Client: What is the target, and where does the binder sit?

Consultant: It is a methyl-accepting chemotaxis protein from Pseudomonas, possibly just one domain. The site is a long, mostly hydrophobic strip along its helices, bordered by polar residues, and the binder lies against it.

Client: The target sequence is: MRIGKVLEVIRGIAEQTNLLALNAAIEAARAGEAGRGFAVVADEVRSLAQRTAVSTAEINQIINSVQSSARDAVIAIQGGQTRSEEGVEQVNNASTTLRRITSAVEAIRDMNRQIATAAEEQTSVAEGITHNLVEIKAIASNNQDNVKRTQEASNNLSGLSIGLNDVISRLST

The starting design, a two-helix minibinder of 64 residues, is: KKKIKKKLKKKIKKEPKEEIEEAKKVIKKLEKLEKKGGGKKATKKIKKKIKALILAFKALIKII

Predicted structure:
């Protein structure tokens, strides 16, 4: 049986009891002094009925408040479920992002290996360049020597030319 | 939340229990009048209603 129906039954009984007590109080007043004890109990019954009506109203208010709080709790739970679902989605998105970061790190690792290989090749080329510079230095030294020898030959030819010219002069006399 | 719910149940049940006790007091007074007055129909009718009220409050406590 629903609480509201029981409270309505109690209110009905209280109202009926109040009316019976009123009639009893009237009968007691008509009996004068002989009805004095009956009048006191009739007033007490009426007080009980009136108190019952007040108590029933208070219980109804408390029940309504509890029902309102229960509805608010259901709404809060539903809100919590929605927030939890949003949280799962955020975790899934974070997982996807972390996978993309892992793939990028692997690509960087591969690029670093290629850089290391290129650095080794650059070292080899630098060693070759050093060797070529030693060889160029030898060629430059040889060229310097050739220039010196050419200069000496030119000086010798100049001397022979002067000498030849002198011989030609003597024949002329 | 569970602690608050138990406290509210106790508070809700307090008022009907108090009304039952008051109703029992009035029944005892009516029974004294029946012994003294003998044969009063009004007393019997009122007592029957108060007993029905006690039963209704007891039913309320069970539902709560």
């Amino acid at each position: 049986m629903r609480i509201g129906k029981v409270l309505e039954v109690i209110r009905g009984i209280a109202e009926q009891t109040n009316l019976l007590a009123l009639n009893a109080a009237i009968e007691a007043a008509r009996a004068g002094e002989a009805g004095r004890g009956f009048a006191v109990v009739a007033d007490e019954v009426r007080s009980l009925a009136q108190r019952t009506a007040v108590s029933t109203a208070e219980i109804n208010q408390i029940i309504n408040s509890v029902q309102s709080s229960a509805r608010d709790a259901v709404i809060a739970i539903q809100g919590g479920q929605t927030r939890s679902e949003e949280g799962v989605e955020q975790v899934n998105n974070a997982s996807t992002t972390l996978r993309r970061i892992t793939s990028a790190v692997e690509a960087i690792r591969d690029m670093n290996r290629q850089i290391a290989t290129a650095a080794e090749e650059q070292t080899s080329v630098a060693e070759g360049i050093t060797h070529n510079l030693v060889e160029i230095k030898a060629i430059a030294s040889n060229n310097q020597d050739n220039v010196k020898r050419t200069q000496e030959a030119s000086n010798n030819l100049s001397g022979l030319s002067i000498g030849l010219n002198d011989v030609i002069s003597r024949l002329s006399t | 939340k569970k602690k608050i719910k138990k406290k509210l149940k106790k508070k809700i049940k307090k008022e009907p229990k108090e009304e039952i006790e008051e109703a029992k007091k009035v029944i005892k007074k009516l029974e004294k009048l029946e012994k003294k007055g003998g044969g009063k129909k009004a007393t019997k009718k009122i007592k029957k209603k108060i007993k029905a009220l006690i039963l209704a409050f007891k039913a309320l406590i069970k539902i709560i």

What are your answers based on?

Consultant: Structures and outcomes alike are computed from predictions of the interface, not measured. Each round edits the binder and is compared with the template, meaning the best design so far.

Client: What is the expected effect of I50->Y on binding?

Consultant: It is expected to diminish binding. I50, on the binder's second helix, rests against target V45 and L48. With tyrosine there is no reliable placement of the binder, perhaps because a large ring with a polar tip fits that hydrophobic patch poorly. I50 stays.

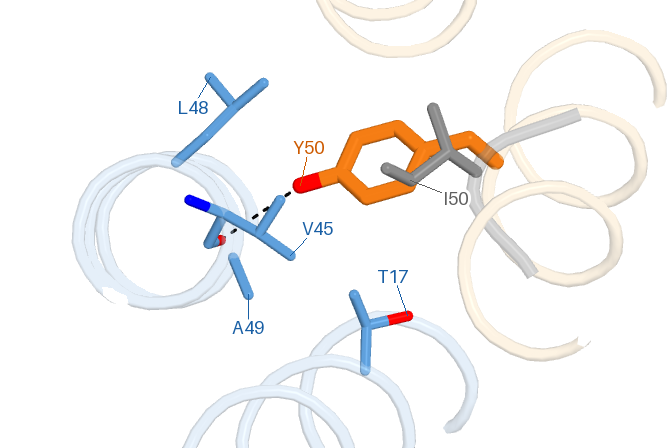
I50->Y beside target T17, V45 and L48, with the old side chain gray, the new one orange and target residues blue. Only one of the repeated predictions is pictured each time, with dashes for its possible hydrogen bonds; the discussion ignores those that don't recur across predictions.

Client: Does E15->I/E19->I do anything to binding at all?

Consultant: Yes, it is predicted to weaken it. On the first helix, E15 touches target I59 near the like-charged E58, while E19 forms a salt bridge with target R51 and hydrogen bonds with T52 and S55. Isoleucine cannot make such bonds, but the variant's position is uncertain and this round cannot separate the edits. The pair is dropped.

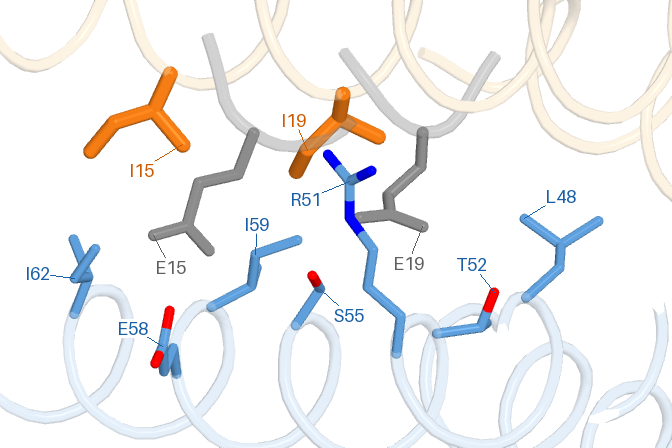
E15->I/E19->I overlaid on the template's pose, near target R51, S55, E58 and I59.

Client: Relative to the template, would A23->I/A56->M raise or lower binding?

Consultant: Lower it, the prediction says. A23 on the first helix meets target L48, and A56 on the second meets target I10. Larger side chains may crowd these spots, though no dependable complex emerges to show it. Both alanines remain.

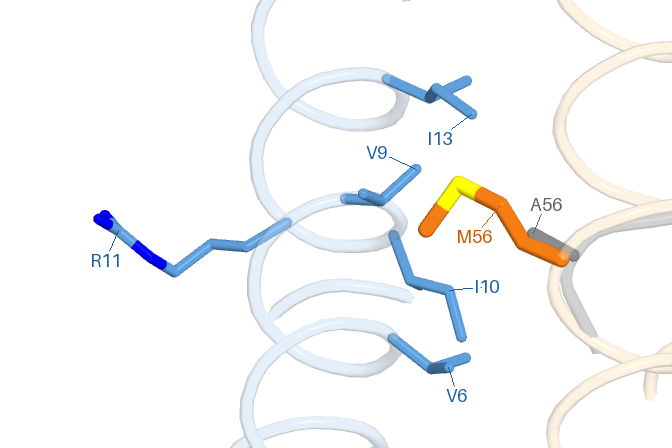
A56->M overlaid on the template's pose, near target V6, I10 and I13.

Client: What should I expect from E19->I alone?

Consultant: It is expected to enhance binding, and becomes the template. I19 gives up the glutamate's polar bonds but still lies against target R51, which gains salt bridges to binder E15 and E18. E15 also leaves target E58 and I59. Plausibly, isoleucine suits the arginine's hydrocarbon stem while neighbours satisfy its charge. This points to E15->I as the liability in the earlier pair.

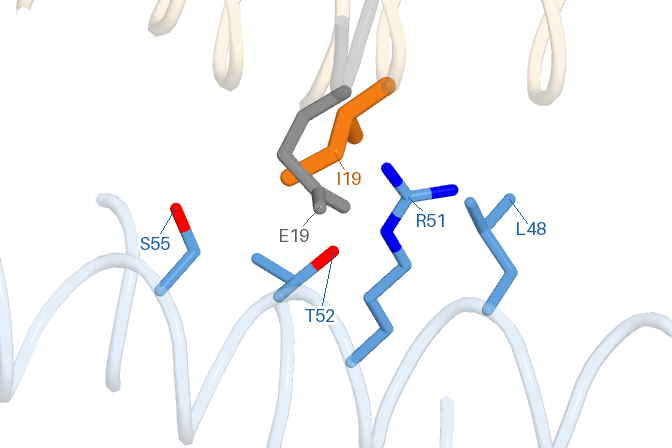
E19->I with target L48, R51, T52 and S55.

Client: Does P16->Y/K49->Q make any difference?

Consultant: Yes, predicted binding is much weaker. P16 on the first helix touches target I59. K49 on the second hydrogen-bonds to target Q16 and lies along L20. The variant has no trustworthy placement, so the cause stays open and the template stands.

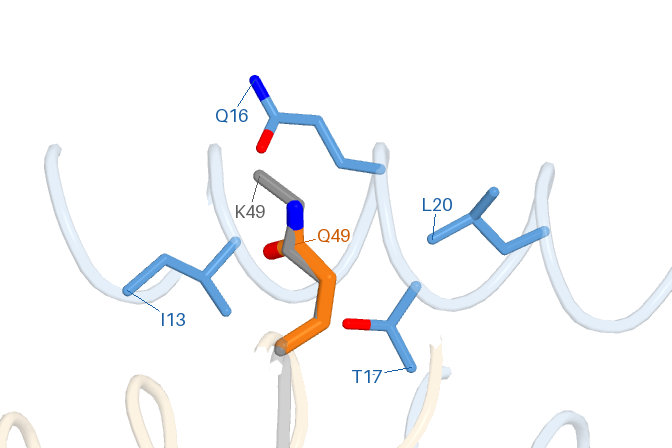
K49->Q overlaid on the template's pose, near target Q16, T17 and L20.

Client: Would A42->E/I46->L raise or lower binding?

Consultant: Raise it, by the prediction, so both second-helix edits carry forward. L46 keeps the isoleucine's contacts with target L20 and V45 and adds A21 and F38. E42 leans on target F38, which alanine only grazes, and binder K49 now reaches target T17. Fuller packing may explain the gain, though neither edit can be credited alone.

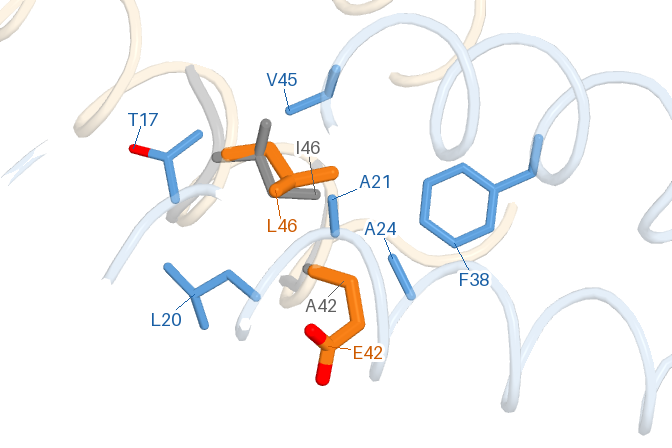
A42->E/I46->L with target L20, A21, F38 and V45.

Client: What is the expected effect of E15->M/I63->M?

Consultant: Binding is expected to diminish sharply. M15 touches target E58 and I59, but the salt bridges from binder positions 15 and 18 to target R51 disappear. At the second helix's end, M63 keeps target I3 and V6 and adds R2. Lost charge pairing is a possible cause, though the edits are confounded. Neither is kept.

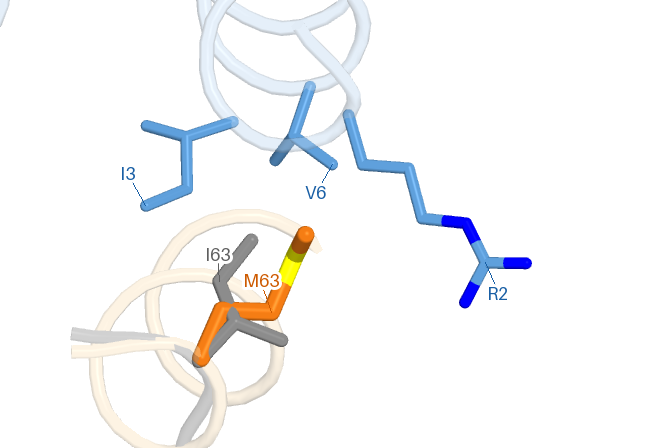
I63->M with target R2, I3 and V6.

Client: Does L8->Q do anything to binding?

Consultant: Not really, it is predicted to be neutral, so L8 stays. This first-helix leucine skims target V66, whereas glutamine meets target I62. Binder K11 gains a salt bridge to target E58. Meanwhile binder E15 trades its bridge to target R51 for a hydrogen bond to S55 and approaches E58. These shifts may cancel.

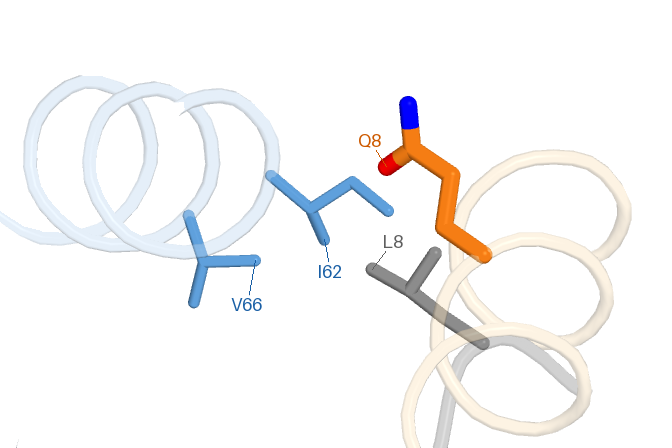
L8->Q with target I62 and V66.

Client: Against the template, would E22->D/A52->M raise or lower binding?

Consultant: Lower it greatly, as modelled. E22 on the first helix only brushes target L48 and R51, as A52 on the second does target I13. Such light contacts do not explain the loss, and the variant cannot be placed with confidence. Both edits are discarded.

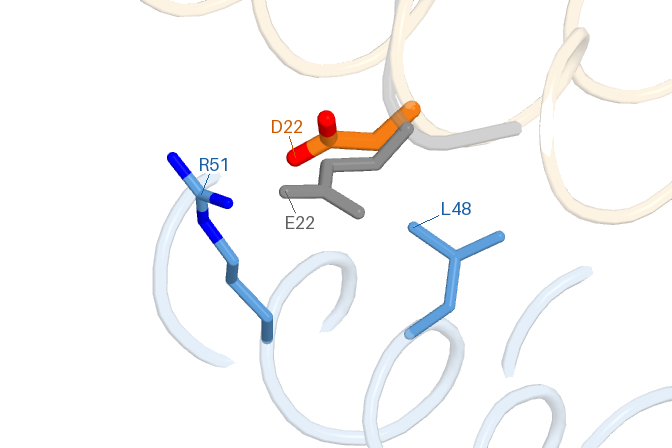
E22->D overlaid on the template's pose, near target L48 and R51.

Client: What effect is expected from V26->A?

Consultant: It is expected to diminish binding. V26, on the first helix, lightly touches target V45 and L48, while alanine grazes V41 and V45. Binder I12 gains target I63, but binder L46 loses target V45. The valine may therefore support the packing around it, and it is retained.

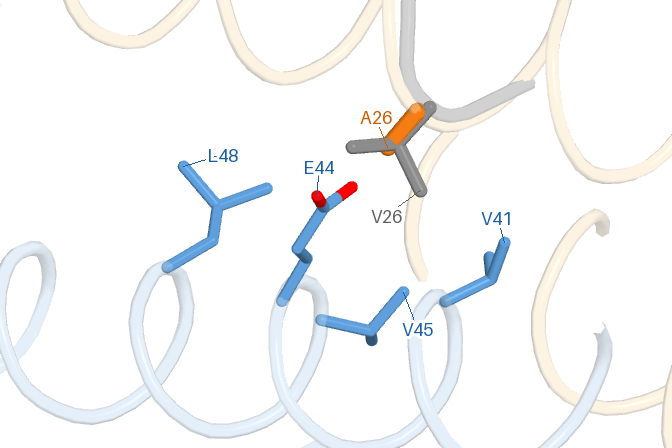
V26->A with target V41, V45 and L48.

Client: Does L33->M/G39->F change binding at all?

Consultant: Yes, it is predicted to strengthen it, giving a new template. G39, in the binder's loop, hardly reaches target F38, whereas phenylalanine spreads across target E27, A28, A31, G35 and F38. On the first helix, M33 keeps target F38 and exchanges V41 for G37. Small target residues plausibly leave room for a ring, but the edits' shares are unresolved. The gain comes despite binder E42 now lying near the like-charged target E27.

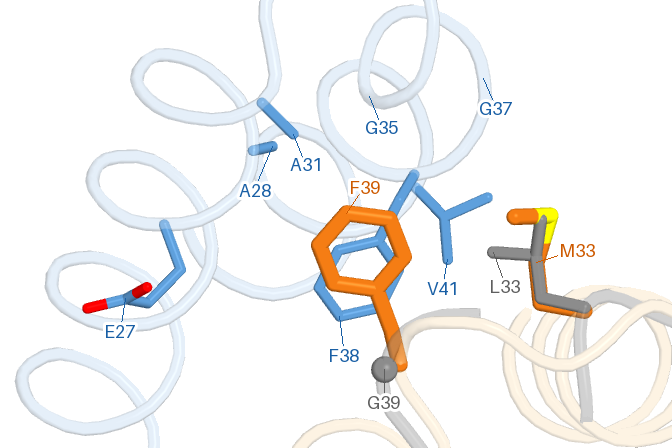
L33->M/G39->F with target E27, A28, A31, G37 and F38.

Client: Would E22->I/K49->S move binding up or down?

Consultant: Neither; predicted binding is about unchanged. I22 keeps target L48 but loses the salt bridge that E22 makes to target R51 in this template. S49 gives up target Q16 and L20 and hydrogen-bonds to T17. New contacts elsewhere, including binder I12 with target I59, may compensate. The template stays.

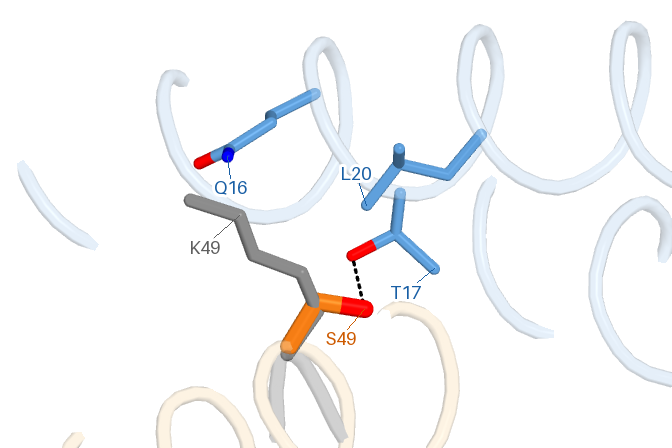
K49->S with target Q16, T17 and L20.

Client: What is the expected effect of E15->I/M33->F?

Consultant: A large drop in binding is expected, so the pair is rejected. E15 pairs with target R51 and touches S55, while M33 covers target G37 and F38. Isoleucine removes the charge needed for that pairing, although the variant's own contacts are too uncertain to read.

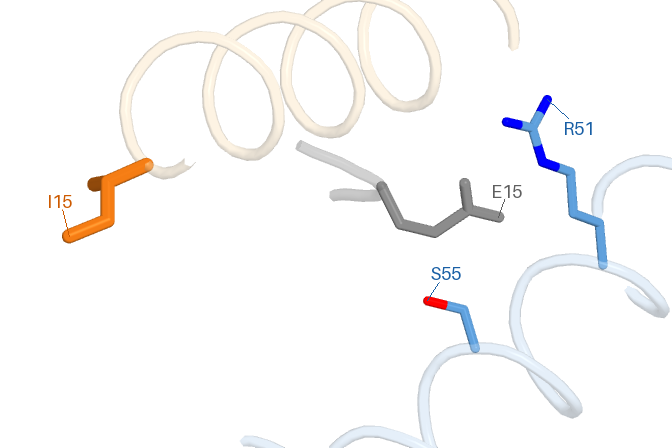
E15->I overlaid on the template's pose, near target R51 and S55.

Client: Does M33->F do anything by itself?

Consultant: Not really, it is computed to be neutral, and M33 stays. The ring keeps target G37 and F38 and adds V41, so extra contact need not bring a gain. That implicates E15->I in the previous round's loss.

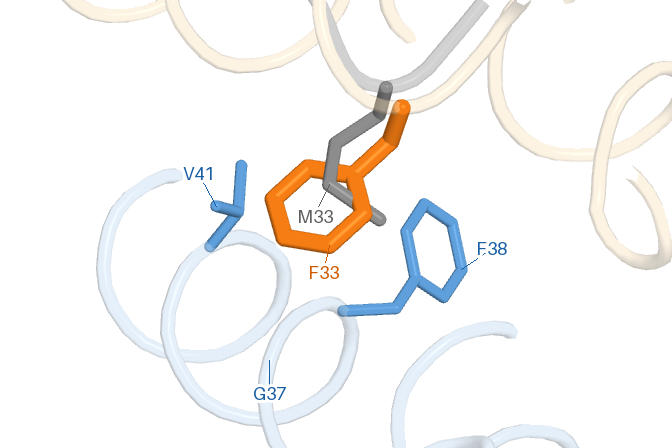
M33->F with target G37, F38 and V41.

Client: Relative to the template, would I12->P/L30->H raise or lower binding?

Consultant: It is predicted to lower it steeply. On the first helix, I12 contacts target I62 and L30 contacts target V41. Proline can disrupt a helix, and histidine brings polarity to a hydrophobic contact. Either could matter, but no convincing complex is available to tell. Neither carries forward.

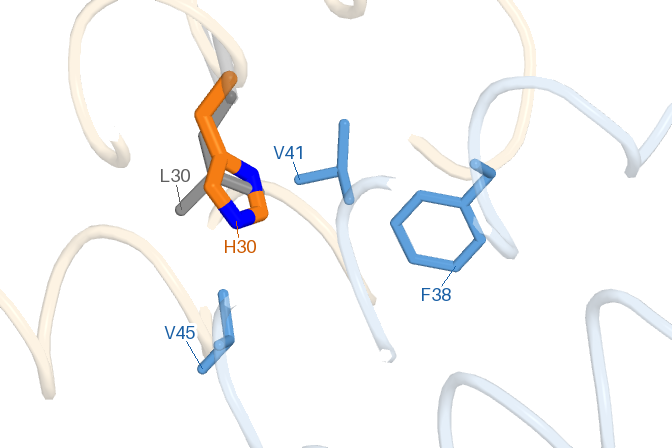
L30->H with target F38, V41 and V45.

Client: What should I expect from I4->H/K49->S?

Consultant: Essentially no effect on binding is expected. Position 4, early in the first helix, has no consistent target contact with either residue. S49 again swaps a hydrogen bond with target Q16 for one with T17, while binder K11 pairs with target E58. The lysine at 49 seems replaceable, but the template is unchanged.

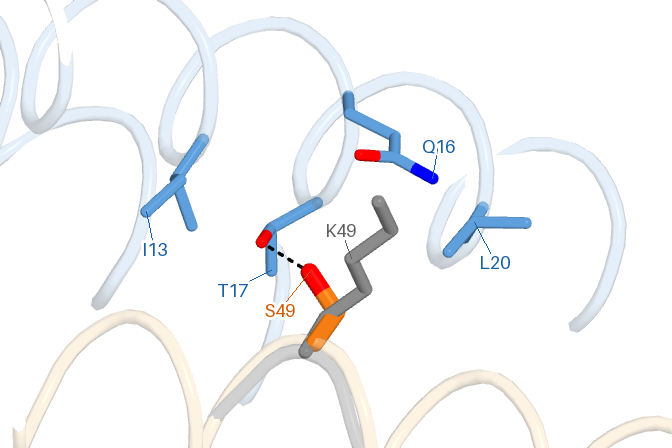
K49->S with target I13, Q16, T17 and L20.

Client: Does L46->Y/L60->I affect binding?

Consultant: Yes, it severely weakens predicted binding. On the second helix, L46 nestles against target L20, A21 and V45, and L60 against target V6, L7 and I10. Tyrosine's bulk or isoleucine's branching near the backbone might spoil the fit, but the variant has no reliable position. Both leucines stay.

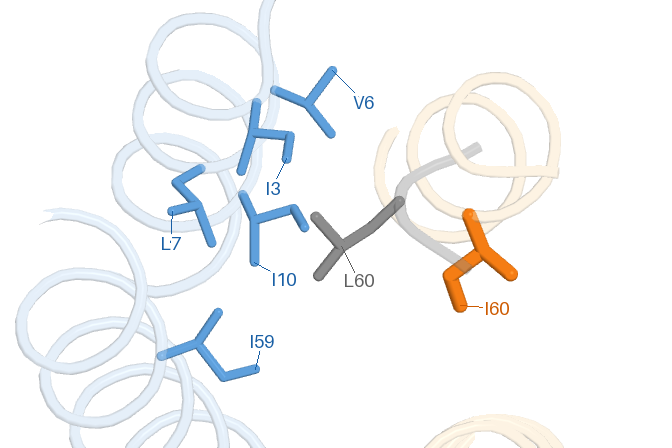
L60->I overlaid on the template's pose, near target V6, L7 and I10.

Client: Which design is best overall?

Consultant: The one carrying E19->I/L33->M/G39->F/A42->E/I46->L. It is predicted to bind far better than the start, with a confidently modelled interface.

Its sequence is: KKKIKKKLKKKIKKEPKEIIEEAKKVIKKLEKMEKKGGFKKETKKLKKKIKALILAFKALIKII

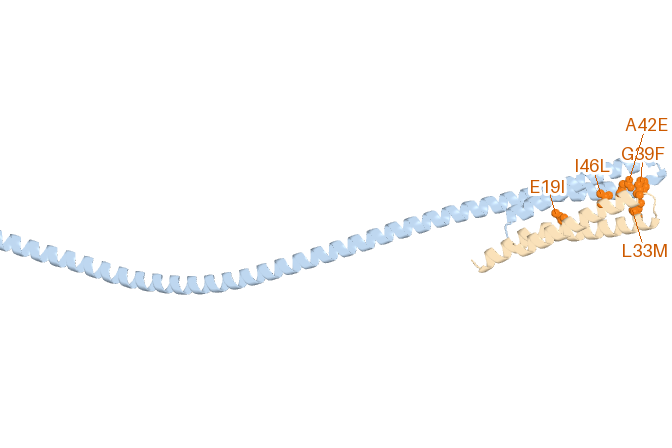
The whole final complex, with the target pale blue, the binder pale orange and side chains that differ from the start as orange spheres.

Client: So what does this target want from a binder?

Consultant: The predictions favor a closely fitted hydrophobic face. Binder L46, I50, L53, A56, F57, L60 and I63 supply it on the second helix, supported by I12, P16, V26 and L30 on the first. Around target F38, they favor an aromatic at binder 39 together with methionine or phenylalanine at 33, and E42 together with L46.

At target R51, they favor hydrophobic I19 flanked by binder glutamates 15 and 18. Every round making position 15 hydrophobic fares worse, though its salt bridge can be lost without harm when the glutamate stays. Binder K29 pairs with target E44, and position 49 accepts lysine or serine, each hydrogen-bonding to the target.

They argue against tyrosine at binder 50 and alanine at 26. With less certainty, because those edits come in pairs, they also discourage enlarging the alanines at 23, 52 and 56, putting tyrosine at 16 or 46, and bringing proline or histidine into the hydrophobic contacts at 12 and 30.